The target was the copper chaperone PCu(A)C from Croceicoccus.

Target sequence: MLLKTKTATLLLTLCAPLALGACGSDAPEPVETEAVDVPVAADAPEGVSLTGAEVRMPAVSGRPGVAYFTIASETPRTIASVSVLGAERSEIHETNMVDGKMTMAVVDTIDLQPGEPLNFQPGGYHVMLFDMDATIAPGSTADVTISFADGDKASIQAPVTGAGGMDHSAMEGMD

Starting minibinder sequence: QSEEEEEEERIRRLERLLRQIIKENKGLSEKTLFKIFFEIYQRSGSGAFPELLYMFLEILEEQ

Backbone model:
């Protein structure tokens, strides 16, 4: 009677060792989770640094989004345009305050001086993004490409954020 | 409501307010209107400054 319970010995032999072999796949998971977990470093010409890129969705659907980044070059370079994959049009804008009035003007080009990083920010240079594709959404990434007048390009995958995530430090300079 | 929905409502409310102020106060200088814009923006808690400034400048151009 109680001896029959010990016939459970039979079960152990078959299952564990062979299932182990099938589960012993020690390859699949590590690759897919580690390779692209972090923001991808920029793809940029030698001596060009492109960092801190961000795409912000407009608060009101159909209005412009914004892109920010920091760019530096060890040699003189001229930024000719900025594009974001999924935005039909982009414009570089410069916000200035003169005599208590603000302007937001389209900028055709920006000259980078050696050793002087240019920080795109709400109260300075920023990229207005028009007619953004529905595939650009908070939590995704967007390809930001800076084109130089000499034909070189720098690009980076930028995180896309929703309108509700304000960086208060970006506004301190506007007082 | 989500943070995005709250921000959208905030921006739409700010737009209506600014349009009303500009419509009712056509004699004010642009410098004074910018001071009003800044005050409203700073009190709003909005993170959409380039969007708001772009909108405000468009409203001024419509005058």
């Amino acid at each position: 009677m109680l001896l029959k319970t010990k016939t459970a010995t039979l079960l152990l032999t078959l299952c564990a060792p062979l299932a182990l072999g099938a589960c012993g796949s020690d390859a699949p998971e590590p690759v897919e989770t580690e390779a692209v977990d972090v923001p991808v470093a920029a793809d940029a010409p030698e001596g060009v640094s492109l960092t801190g890129a961000e795409v912000r969705m407009p608060a009101v659907s159909g209005r412009p989004g914004v892109a920010y980044f920091t760019i530096a070059s060890e040699t003189p370079r001229t930024i000719a345009s900025v594009s974001v994959l999924g935005a039909e049009r982009s414009e570089i804008h410069e916000t200035n305050m003169v005599d208590g009035k603000m302007t937001m003007a389209v900028v055709d080009t920006i000259d980078l001086q050696p050793g002087e990083p240019l920080n795109f920010q709400p109260g300075g240079y920023h990229v207005m993004l028009f007619d953004m594709d529905a595939t650009i959404a908070p939590g995704s990434t967007a390809d930001v490409t800076i084109s130089f007048a000499d034909g070189d390009k720098a690009s980076i995958q930028a995180p896309v954020t929703g309108a509700g995530g304000m960086d208060h430090s970006a506004m301190e300079g506007m007082d | 409501q989500s943070e995005e929905e709250e921000e959208e409502e905030r921006i739409r409310r700010l737009e209506r307010l600014l349009r009303q102020i500009i419509k009712e106060n056509k004699g004010l200088s642009e410098k004074t209107l910018f001071k009003i814009f800044f005050e409203i923006y700073q009190r709003s808690g909005s993170g959409a400054f380039p969007e708001l400034l772009y909108m405000f400048l468009e409203i001024l151009e419509e005058q």

All structures and effects described here came from computation, and none was measured in the laboratory.

The first variant, A48V/F49H, was predicted to be deleterious relative to the starting design, which remained the reference. The binder's loop residue A48 had no stable partner, whereas F49, in helix 3, lay against target M102, P122, M171 and M174. The variant could not be placed reliably. A smaller, more polar histidine may suit this methionine-rich patch poorly, although the branched valine could also have contributed.

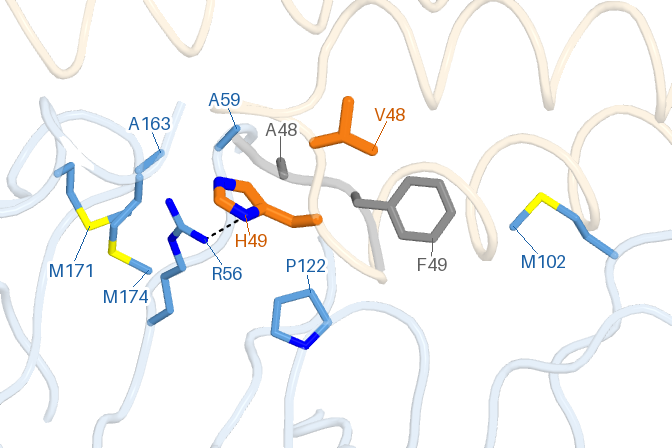
A48V/F49H near target A59, M102, P122 and M171, with old side chains in gray, new ones in orange and target residues in blue. These views use one predicted model apiece and draw its polar contacts as dashes; the text counts only contacts that most of the models share.

The single swap E30L, in helix 2, was computed to be unfavorable and was dropped. The glutamate had formed a salt bridge with target K101, which leucine cannot do. No dependable model of the new complex emerged, but a purely aliphatic side chain was plausibly a poor neighbor for the lysine's charge.

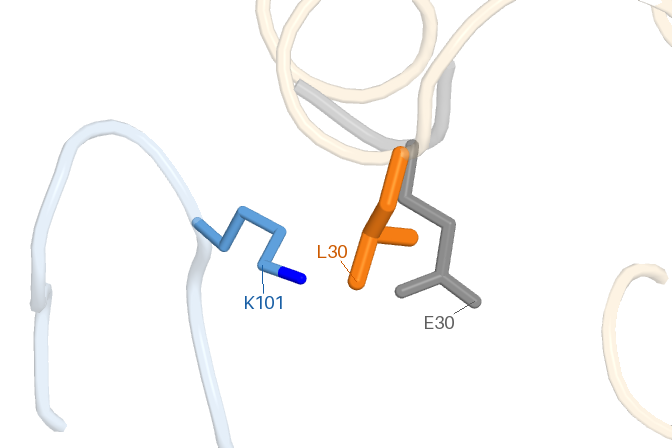
E30L beside target K101, with the variant overlaid on the reference pose.

F34I/E51D/Y54R gave a large predicted loss. In the reference, F34 of helix 2 touched target K101 and M102. In helix 3, E51 hydrogen-bonded to the target backbone at A59 and V60, and Y54 rested among target P64, H93, M104, M128 and F130. The variant's binding mode was uncertain. Aspartate may have been too short for the backbone bonds, and arginine ill suited to a largely nonpolar surface, but the three effects could not be separated.

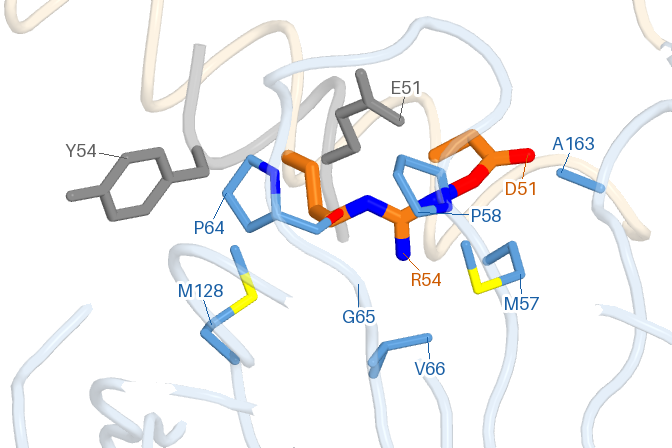
E51D and Y54R with target P58, P64, V66 and M128.

E7Y/E30Y was predicted to be neutral, so the reference stood. In helix 1, Y7 kept the glutamate's contact with target A163 and added A59 and G164. Binder Y30 exchanged the salt bridge for packing against target K101 and a hydrogen bond to the M102 backbone. Other contacts came and went, including a lost salt bridge between binder K31 and target D99. The gains and losses apparently balanced.

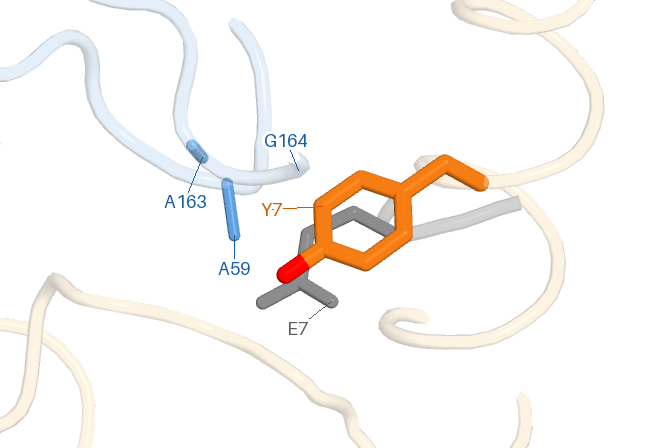
E7Y next to target A59, A163 and G164.

E30L/F49Y/E51R was predicted to impair binding severely. It repeated an unfavorable swap, added a hydroxyl to the ring facing the target's methionines, and reversed the charge at binder position 51. With no trustworthy structure, the cause could only be inferred: arginine cannot accept hydrogen bonds as glutamate does, and it would bring positive charge close to target R63.

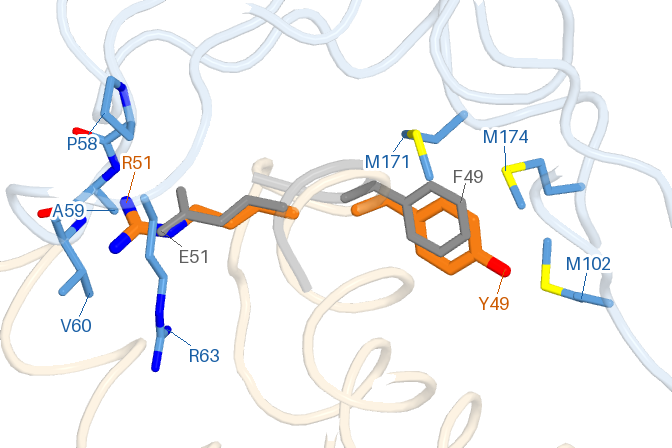
F49Y and E51R overlaid on the reference pose, near target A59, V60, R63 and M102.

A predicted loss also followed E15H/F34H/P50V. The binder's E15, in helix 1, had paired with target R63, F34 had covered target K101 and M102, and P50, early in helix 3, had fitted against target V66, P122 and H126. The new contacts were unresolved. A weakened ion pair, altered packing on target M102 or a disturbed start to the helix could each have been responsible.

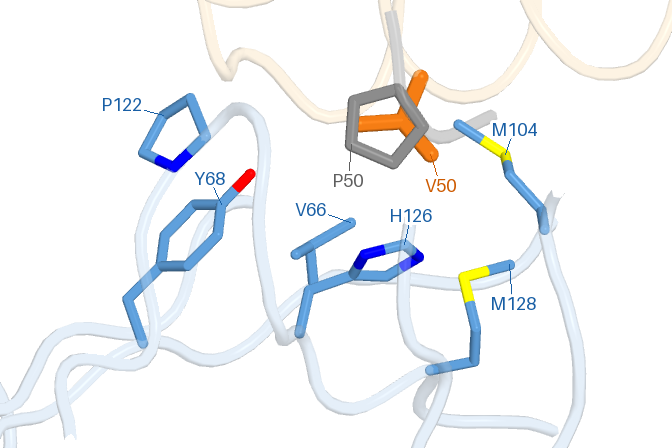
P50V among target V66, Y68, P122 and H126.

Q42K/E51Y was computed to be unfavorable. Q42, in helix 2, had only grazed target D175, which made the well-connected E51 the likelier source of the loss. The variant found no clear placement, but a bulky tyrosine would be unlikely to reproduce the carboxylate's bonds to the target backbone.

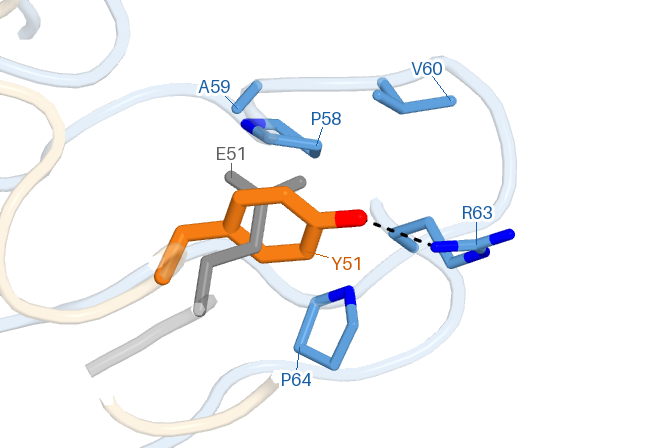
E51Y beside target P58, A59, V60 and R63.

E15N/F49W/P50G was predicted to be strongly deleterious. It removed the charge paired with target R63, enlarged the ring against target M102 and P122, and left no side chain to meet target V66 and H126. Glycine also tends to loosen a helix. Any of these changes may have mattered, and the modelled complex was too uncertain to distinguish them.

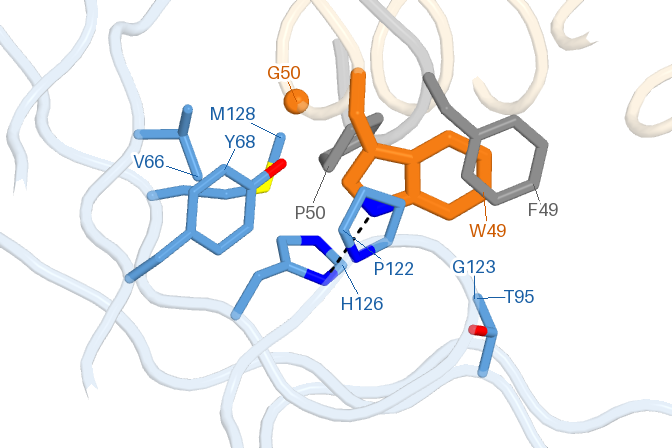
F49W and P50G with target V66, Y68, P122 and H126.

The single swap A48S produced a large predicted gain and became the reference. Where alanine had made no lasting contact, serine lightly brushed target A59 and A163. Binder E7 also reached target A59, while binder K31 lost its salt bridge to target D99. These small changes did not explain so large an effect. One possibility is that serine, which often caps the start of a helix, steadied the turn into helix 3.

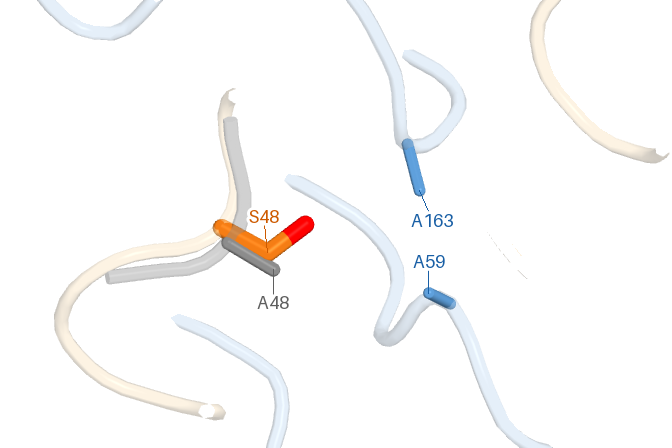
A48S near target A59 and A163.

On this background, F37L/Y54R was computed to be highly unfavorable and was discarded. F37, in helix 2, had leaned on target M102, and Y54 on the patch around target M104, M128 and F130. No reliable geometry was obtained. Arginine at position 54 had again accompanied a large loss, consistent with a poor fit of charge to that patch, though it was not tested alone.

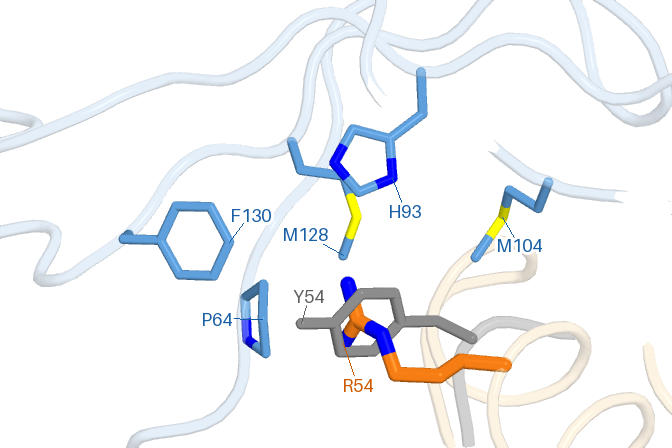
Y54R with target P64, H93, M104, M128 and F130.

E4D/M55Q was predicted to improve binding, and both swaps joined A48S in the reference. In helix 1, the shorter D4 kept the contact with target G162 and added hydrogen bonds to the backbone of A163 and G164. In helix 3, Q55 hydrogen-bonded to target R63, which methionine had merely touched, and binder E51 gained a salt bridge to the same arginine. Both swaps offered polar partners to target loops, so either could have supplied the benefit.

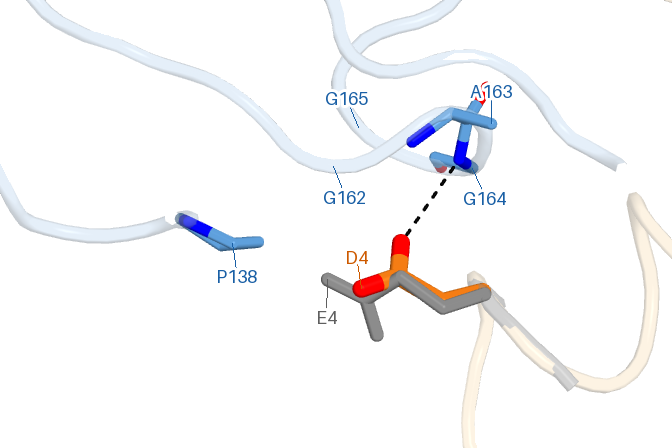
E4D alongside target G162, A163 and G164.

F37K/E51L was predicted to be strongly deleterious and was not kept. Lysine put a charge where the binder's F37 had met target M102. Leucine at position 51 could supply neither the hydrogen bonds to target A59 and V60 nor the salt bridge to R63. The complex could not be modelled with confidence, but both swaps appeared to offer the opposite of the chemistry their sites had accommodated.

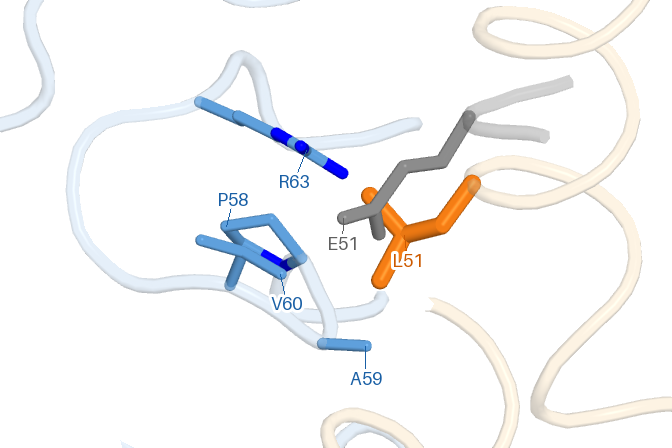
E51L overlaid on the reference pose, beside target P58, A59, V60 and R63.

For E3L/E7K, the result was a large predicted loss. These helix 1 glutamates had lain against target G164, with E7 also meeting A163, and neither replacement held a contact. The binder shifted, its D4 lost the bond to target G164, and its R12 came close to the like-charged target R63. Making this acidic stretch more positive may have unseated the helix.

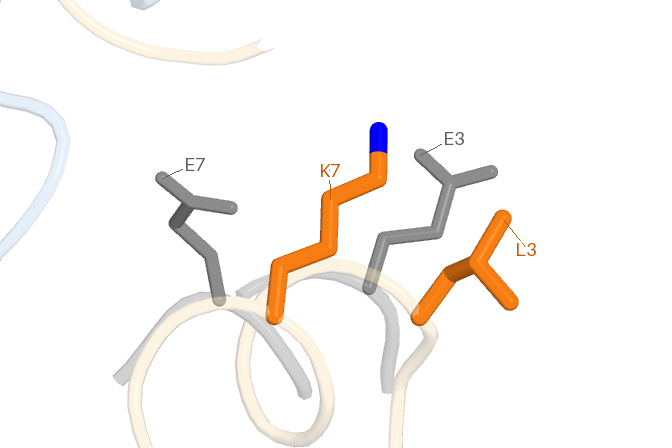
E3L/E7K with the reference binder overlaid on the new pose and no target residue near enough to draw.

E15R/F37S was computed to be very unfavorable. The first swap turned the binder's ion pair with target R63 into a meeting of two arginines, and the second removed the ring that had rested on target M102. Repulsion and lost packing were both reasonable explanations, although the variant's placement was too doubtful to confirm either.

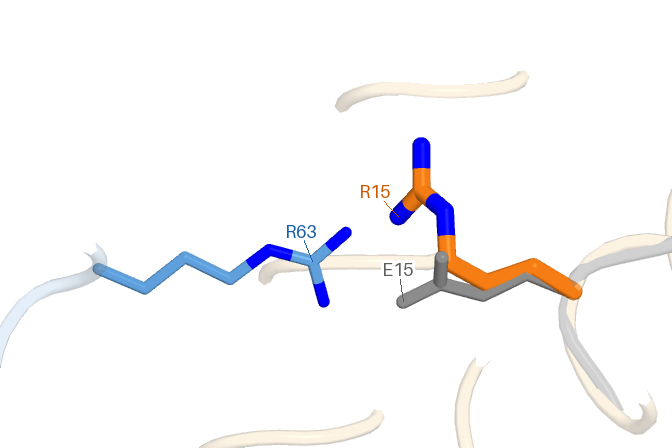
E15R facing target R63, with the variant superimposed on the reference pose.

E30L/G47K/L57M was predicted to impair binding, leaving the reference unchanged. In the binder's loop, K47 hydrogen-bonded to the backbone of target G164, replacing the glycine's backbone bond to target H168. In helix 3, M57 settled against target M104, which leucine had only skimmed. However, L30 gave up the salt bridge to target K101, and binder F34 also lost touch with that lysine. Since E30L had been unfavorable alone, it was the most plausible cause.

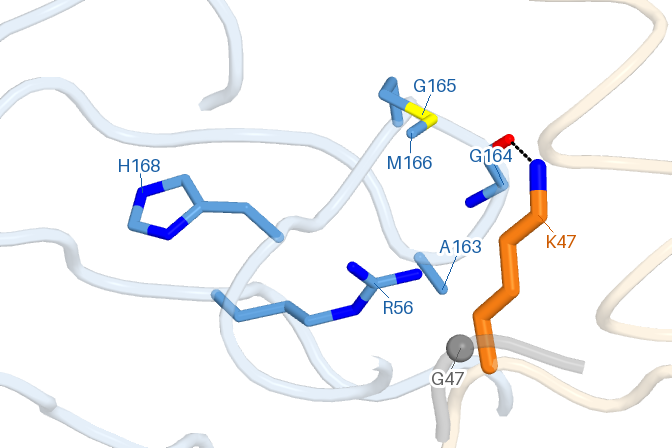
G47K near target R56, G164 and H168.

E3P/F34T/F38L was predicted to be beneficial and became the new reference. Each new side chain kept its predecessor's partners: P3 lay on target G164, T34 on target K101 and M102, and L38, in helix 2, on target M102. Binder L57 gained a contact with target T103, but the E30 salt bridge disappeared, as did the packing of binder F37 on target M102. The contacts thus gave no clear reason for the gain. Proline may have suited the start of helix 1, or smaller side chains may have let helix 2 sit more comfortably.

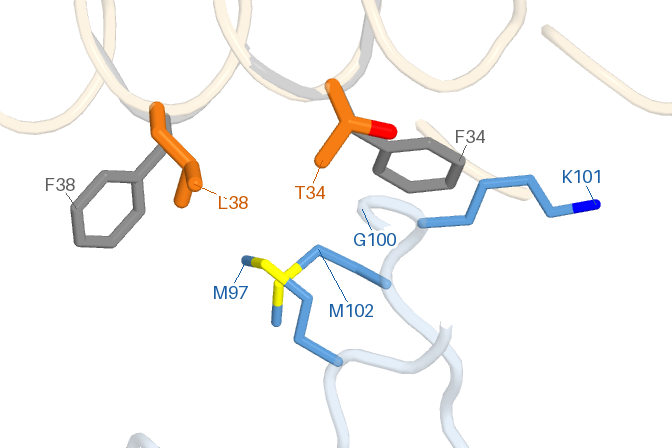
F34T and F38L with target M97, G100, K101 and M102.

K26R/Q42R/P50D was computed to make little difference and was not carried forward. Binder positions 26, in a loop, and 42 had no persistent target partner before or after. D50 gave up the proline's packing on target V66 and P122, stayed against H126, and hydrogen-bonded to target Y68 and the G123 backbone. These polar bonds may have compensated for the lost packing, and aspartate, like proline, is well suited to the first turn of a helix.

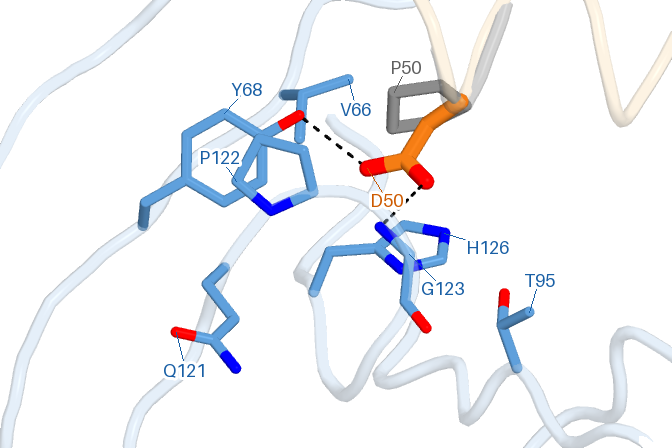
P50D among target Y68, P122, G123 and H126.

G47K alone was predicted to be neutral, and the reference kept its glycine. That residue had only marginal contact with target R56, and lysine added similarly faint contacts with target A163, G164 and G165. This tolerance suggested that the earlier loss with E30L/G47K/L57M had come from the other swaps, though the background had since changed.

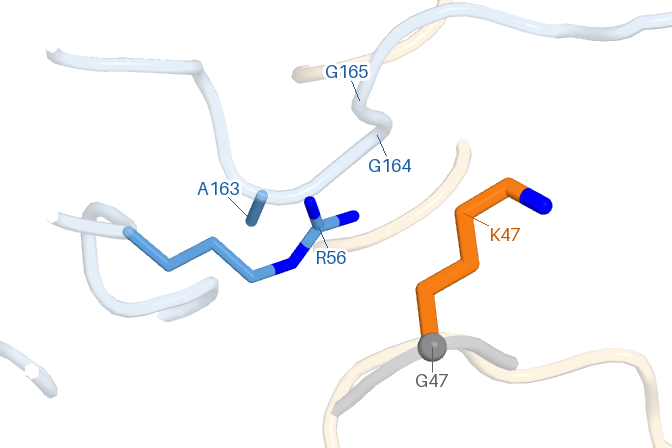
G47K beside target R56, A163, G164 and G165.

The best design therefore carried E3P/E4D/F34T/F38L/A48S/M55Q. It showed a large predicted gain over the starting design, and its interface was modelled with confidence.

Final minibinder sequence: QSPDEEEEERIRRLERLLRQIIKENKGLSEKTLTKIFLEIYQRSGSGSFPELLYQFLEILEEQ

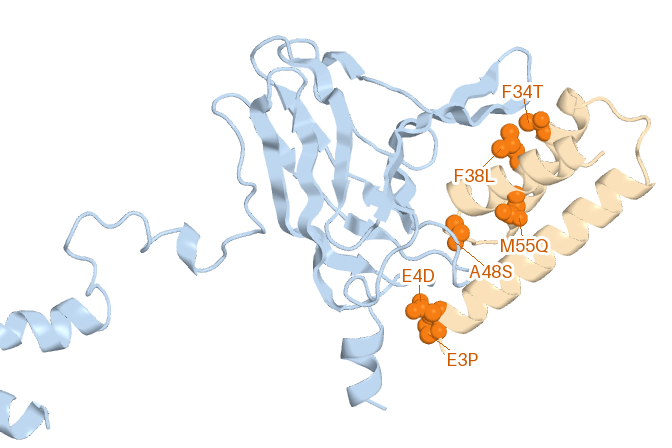
The final complex, with the target in pale blue, the binder in pale orange and side chains that differ from the start as orange spheres.

Taken together, the predictions favored a binder anchored through helix 3. Glutamate at position 51 bonded to the backbone of target A59 and V60 and paired with R63, and every variant that replaced it lost ground, though always alongside other swaps. Binder F49, L53 and Y54 provided nonpolar cover for target M102 and M104, while position 50 accepted proline or a hydrogen-bonding aspartate. Around this core, the favored partners for the target's loops were polar: binder E15 and Q55 beside target R63, and binder D4 at the backbone of target A163 and G164. Serine at binder position 48 gave the only gain traced to a single swap. In helix 2, threonine at 34 and leucine at 38 sufficed in place of aromatic rings, and position 30 suited glutamate or, apparently, tyrosine.

The predictions argued most directly against leucine at binder position 30. With less certainty, because the swaps came in groups, they also disfavored positive charge at positions 7, 15, 51 and 54, valine or glycine at 50, and the replacements tried for the phenylalanines at 37 and 49.